Interviewer: The target is D-aminoacyl-tRNA deacylase from Actinomycetota: MRVLVQRVSSAAVSVDGQVVGAIQPERQGLLVFVGVTHSDNLDTARRMADKLWNLRVLADEQSPADVNAPILVVSQFTLYADTARGRRPSWNAAASGVAAEPLVSAVAEALRALGACVETGVFGADMRVELVNDGPVTLMLEL

The starting binder is a nanobody: EVQLVESGGGVVQPGGSLRLSCVASRISVSDTSMAWYRQTPGNQRDWLATILRSGLTFYADSVKGRFTVSRDNAKNTVYLQMNSLRPEDTALYYCRDITNNYWGQGTLVTVSS

Predicted starting complex, target first:
């Protein structure tokens, strides 16, 4: 499972001009893009959620858990892009939509079970994502 | 088995107000993101407003400042307060559970002089 984390002062997801998910943190929150690979399972999702919740990337080395920062979770299969062979990406390492959807949902639900305020996009939709990266702070996590 | 039931539609004069209700069953409105749409005959459903799980609200430019979406968790109900109604607001109004993709049957609003 690959996750791209951005520290944000705001983030929103729209589908066809309709806002379907957003966070407006008091100071900082996380925008989290989740890519699922074939070997991922529910345990992978729970371990990723725990890592995200306790990730000390907010101001003053605080985690989302320390300040109850809101988290926006968006599916992103292109995190498994293979660009090593020329300029056309391939996605062979990305799990299918049927396999990936429940695991992206499991990350969001595991975060909520830890006490997070979690908003989501719409899985498989043509999403437009707007954000203000506050830092900037951007990390790639892999499990 | 999830049901969304809109009510509060009717006939109103231009400049008038209506409050629409959307009562949910088999889901909790506090655990999902809800939206309002409207449709005129022969057209696509137009998005009007969203209330997110967090309680944040968003509006289409055409209704911003005139319409307000709100939620009463104890009544499991989402509201659309519509003020300063215009003839172009005449439509069938729907609520939607965005997260689970459930739609209500709609309530008719007619704005006529």

Where do they meet?

Designer: Mainly along the target's strands at Q18 to Q24 and around E119. Numbering each chain sequentially, the binder's CDR2 supplies L52, L56 and F58 for packing, and T50 and S54 for hydrogen bonds. All structures and outcomes here are computed, not measured.

Interviewer: After the binder mutations R53->D, L56->F and I98->R, how well does it bind?

Designer: Probably far less well, with no reliable pose. Aspartate should relieve repulsion from the target's R112, but arginine brings charge to where I98 touches the target's nonpolar V20. No single cause is isolated.

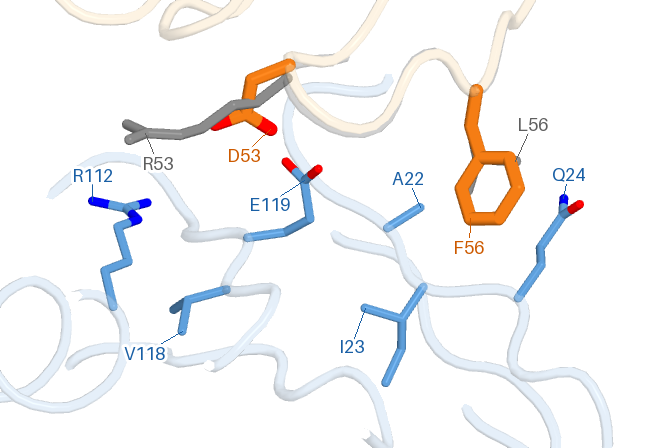
R53->D and L56->F overlaid on the parent's pose near target I23, Q24 and R112, with old side chains gray, new ones orange and target residues blue. Only one of the repeated predictions is pictured each time, with dashes for its possible hydrogen bonds; the discussion ignores those that don't recur across predictions.

Interviewer: Does L56->M alone gain or lose affinity?

Designer: It loses much of its predicted affinity, and the pose becomes uncertain. Leucine rests against the target's I23 and Q24; in this parent, flexible methionine may hold that spot less firmly.

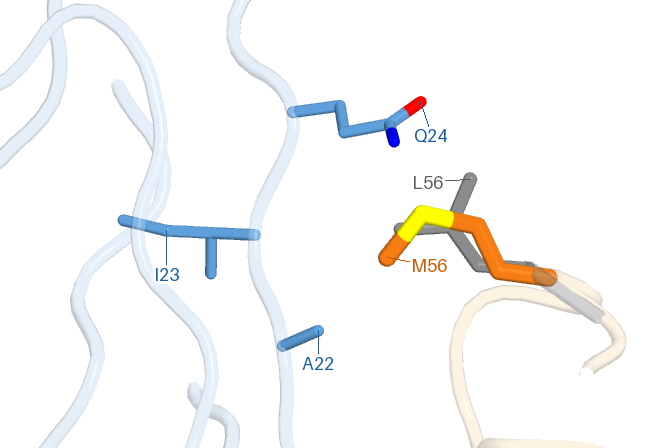
L56->M beside target A22, I23 and Q24.

Interviewer: Does T99->K bind less or more avidly than the parent?

Designer: More avidly, by prediction, so it becomes the parent. Neither residue at this CDR3 position touches the target steadily, so contacts don't explain the gain.

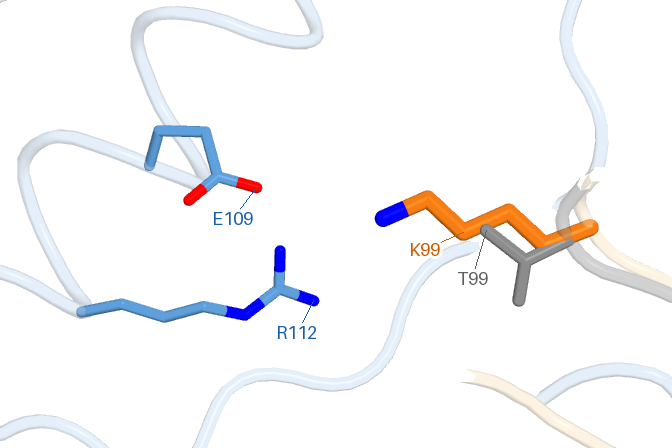
T99->K with target E109 and R112.

Interviewer: My colleague thinks T32->S binds more poorly. Is that true?

Designer: No, predicted binding is comparable. Neither CDR1 side chain makes lasting contact, which may be why losing a methyl matters little. The parent keeps T32.

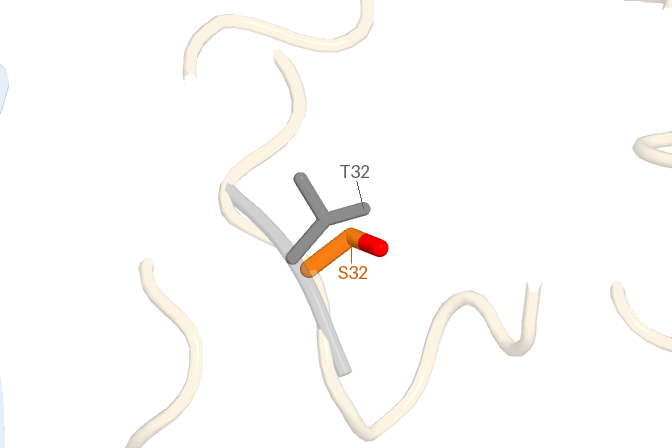
T32->S, with no target residue close enough to draw.

Interviewer: Should I expect L52->N, S54->D and K99->D to leave binding intact, or change it?

Designer: Expect a change, much for the worse, with no dependable pose. Asparagine replaces a hydrophobic contact with the target's G21 and A22, while aspartate at 54 may repel the target's E119, serine's hydrogen-bond partner.

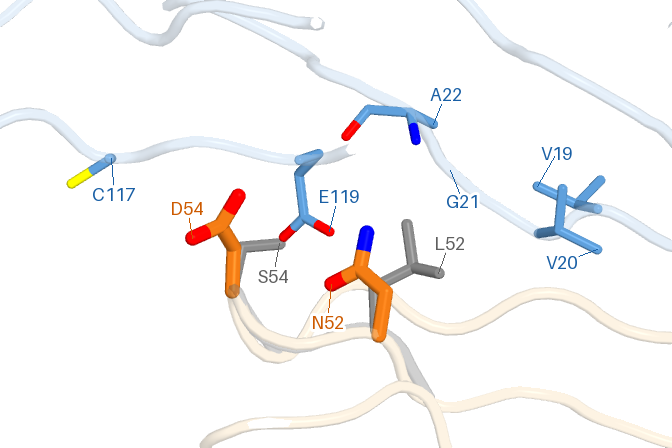
L52->N and S54->D on the parent's pose, near target G21, A22 and E119.

Interviewer: Following T50->K, L52->F, S54->E and F58->L, how does the binder compare?

Designer: It is predicted to bind far worse, and cannot be placed with confidence. Lysine replaces the threonine bonded to the target's V19 backbone, phenylalanine may crowd position 52, and an acid again replaces the partner of target E119.

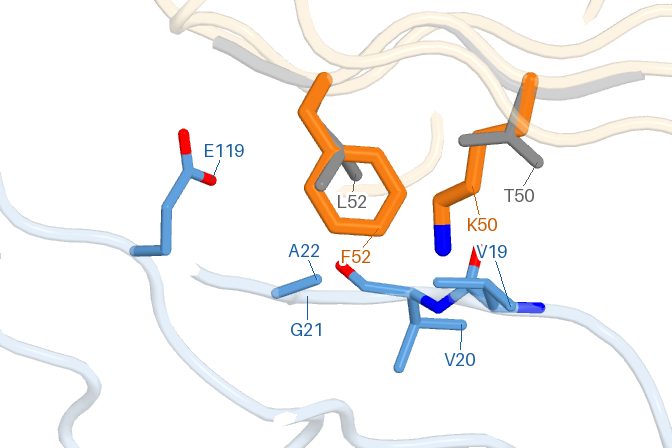
L52->F and T50->K on the parent's pose, near target V19 to A22.

Interviewer: How well does it bind after L52->I, S54->G, F58->N and I98->L?

Designer: Probably far less well; no clear pose emerges. The swaps at 52 and 98 are conservative, but glycine removes the hydroxyl bonded to target E119, and asparagine removes the ring lying against target V19 and A22. Either could matter.

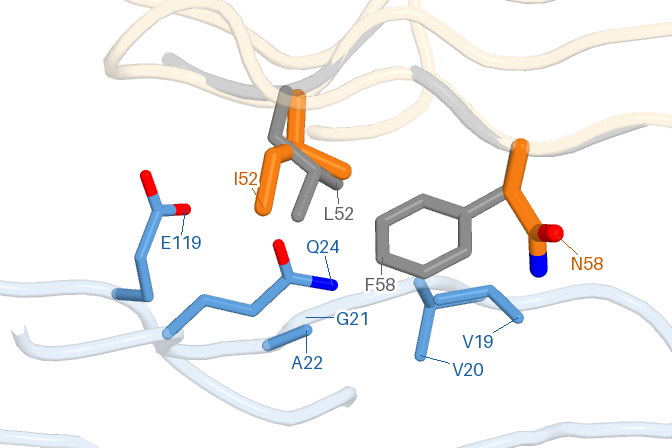
L52->I and F58->N on the parent's pose, near target V19, A22 and Q24.

Interviewer: Do S33->T, L52->M, R53->Q and I98->M gain or lose affinity?

Designer: They lose heavily in the prediction, leaving the placement unresolved. Two branched side chains along target V20 to A22 become flexible methionines, perhaps loosening the fit. Removing the charge beside target R112 doesn't rescue the set.

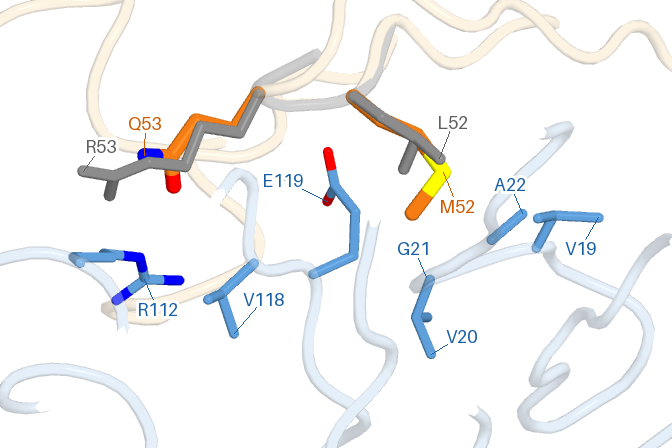
L52->M and R53->Q on the parent's pose, near target A22 and R112.

Interviewer: Is binding less or more avid with S33->M, R53->E, L56->Y and K99->Y?

Designer: Far less avid, as modelled, without a trustworthy pose. S33 only grazes the target's V20 and E119, yet methionine might not fit there. The helpful K99 also goes, so blame is hard to assign.

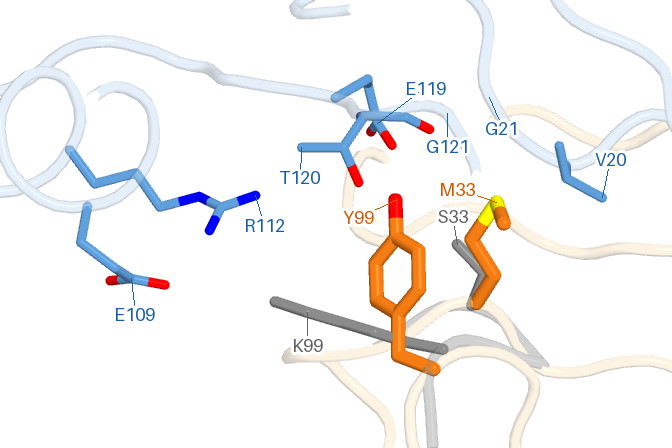
K99->Y and S33->M on the parent's pose, near target V20, E119 and T120.

Interviewer: My colleague suspects S28->P, T32->S, L52->I and K99->T weaken binding. Do they?

Designer: Yes, greatly, according to the prediction, and the pose is in doubt. Only L52 has steady target contacts to lose. Proline might reshape CDR1, and threonine at 99 reverses the earlier favorable mutation.

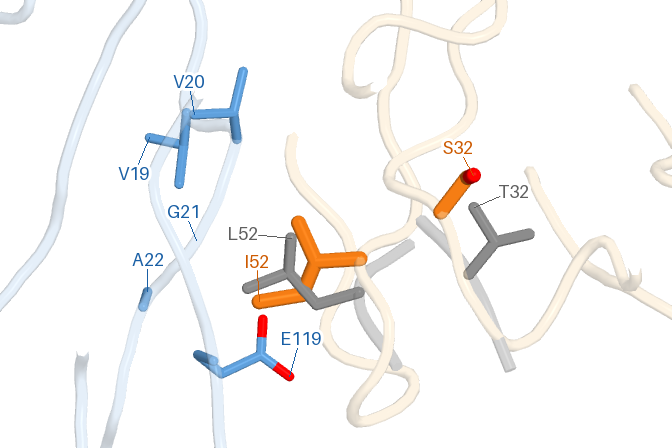
L52->I and T32->S, with target V19 to A22 and E119.

Interviewer: Should S28->I, S33->A and F58->Y leave binding intact, or change it?

Designer: They should change it for the better, and all three carry forward. Tyrosine keeps the ring against target V19 and A22 and adds a hydrogen bond to target Q24. A33 just brushes target V20, and I28 has no steady contact. The new bond may help, but it isn't tested alone.

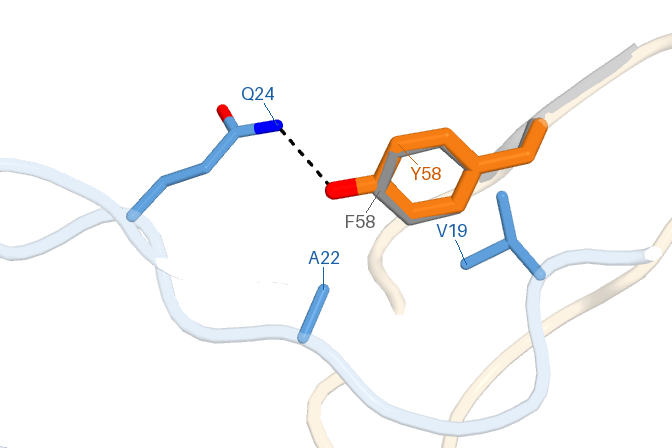
F58->Y beside target V19, A22 and Q24.

Interviewer: Following L52->I, L56->M, T57->I and I98->L, how does it compare with the parent?

Designer: It is predicted to bind better and becomes the parent. Position 52 trades target E119 for V19, keeping V20 to A22. Position 56 trades target Q24 for A22, keeping I23. L98 reaches target Q18 as well as V20, while I57 makes no steady contact.

Elsewhere, the binder's W47 takes over from Y37 in hydrogen bonding to target Q18, and T50 loses its bond to target V19. The binder's A33 settles against target V20, and its R96 forms a salt bridge with target D16.

Methionine at 56 is unfavorable alone in the starting design, so its effect seems to depend on the surrounding residues.

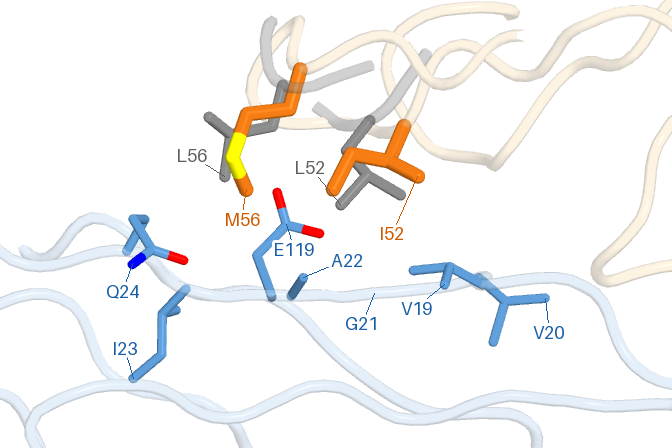
L52->I and L56->M along target V19 to Q24.

Interviewer: After A33->E, R53->M and K99->G, how well does it bind?

Designer: Probably far less well, with no convincing pose. In this parent, K99 lies against target V20 and V122 and hydrogen bonds to target T120's backbone and side chain. Glycine cannot replace that side chain, and glutamate at 33 puts charge beside nonpolar target V20.

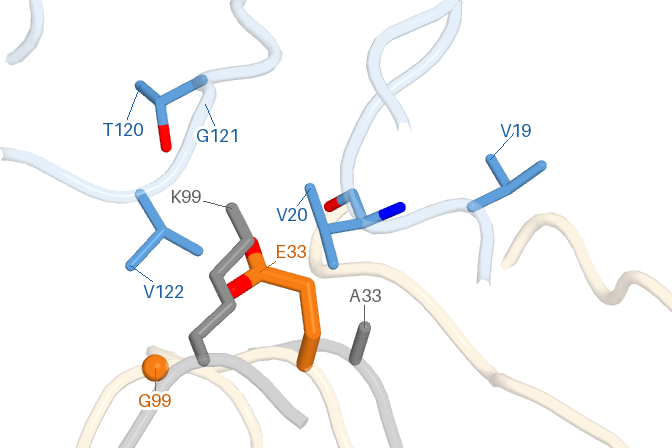
K99->G and A33->E near target V20, T120 and V122.

Interviewer: Do I52->E, R53->N, Y58->F and K99->F gain or lose affinity?

Designer: They lose a great deal of computed affinity, and the binder's position is unclear. Likely costs are a charge against target V19 to A22 and the loss of lysine's hydrogen bonding to target T120.

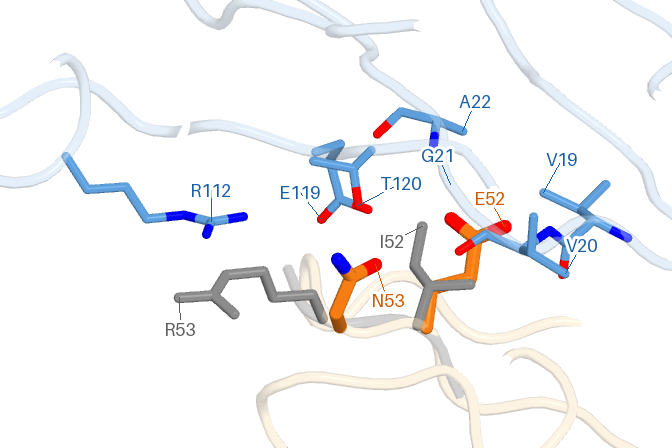
I52->E and R53->N on the parent's pose, near target V20, A22 and R112.

Interviewer: Does the variant with I52->W, R53->K, S54->A and Y58->N bind less or more avidly?

Designer: Far less avidly, by prediction, with no settled pose. Tryptophan may be too large at 52, alanine lacks the hydroxyl for target E119, and asparagine gives up the ring against target V19.

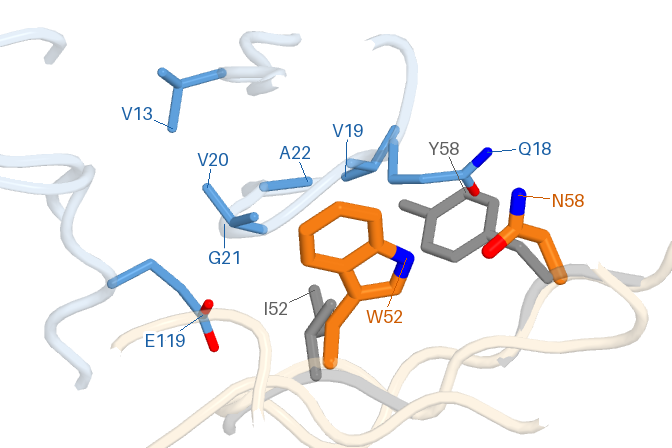
I52->W and Y58->N on the parent's pose, near target V19 to A22.

Interviewer: Which design is best overall?

Designer: The one carrying S28->I, S33->A, L52->I, L56->M, T57->I, F58->Y, I98->L and T99->K. Its modelled interface is confident, and it is predicted to bind far better than the start: EVQLVESGGGVVQPGGSLRLSCVASRIIVSDTAMAWYRQTPGNQRDWLATIIRSGMIYYADSVKGRFTVSRDNAKNTVYLQMNSLRPEDTALYYCRDLKNNYWGQGTLVTVSS

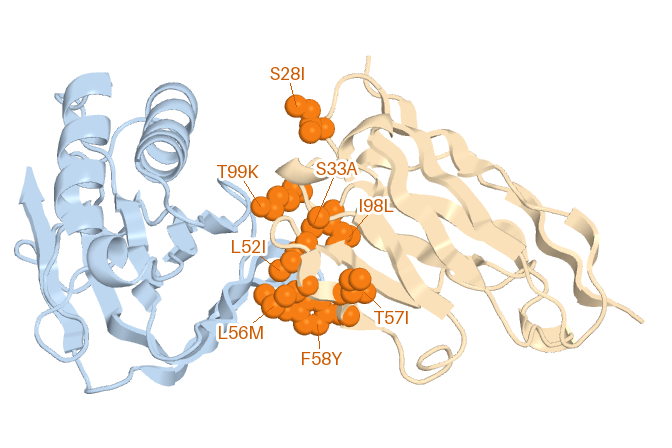
The final complex, with target pale blue, binder pale orange and side chains that differ from the start as orange spheres.

Interviewer: What does this target want from a binder?

Designer: The predictions favor hydrophobic cover over target V19 to I23: small alanine at binder position 33, branched aliphatics at 52 and 98, leucine or methionine at 56 depending on context, and an aromatic ring at 58. Around that, they favor polar pairings of binder W47 with target Q18, S54 with E119, R96 with D16, and K99 with T120.

They disfavor charge or bulk at binder position 52 and replacing S54 or K99. Every variant replacing binder R53 also fares badly, despite its like charge beside target R112. Those warnings all come from combined mutations, so each is an inference.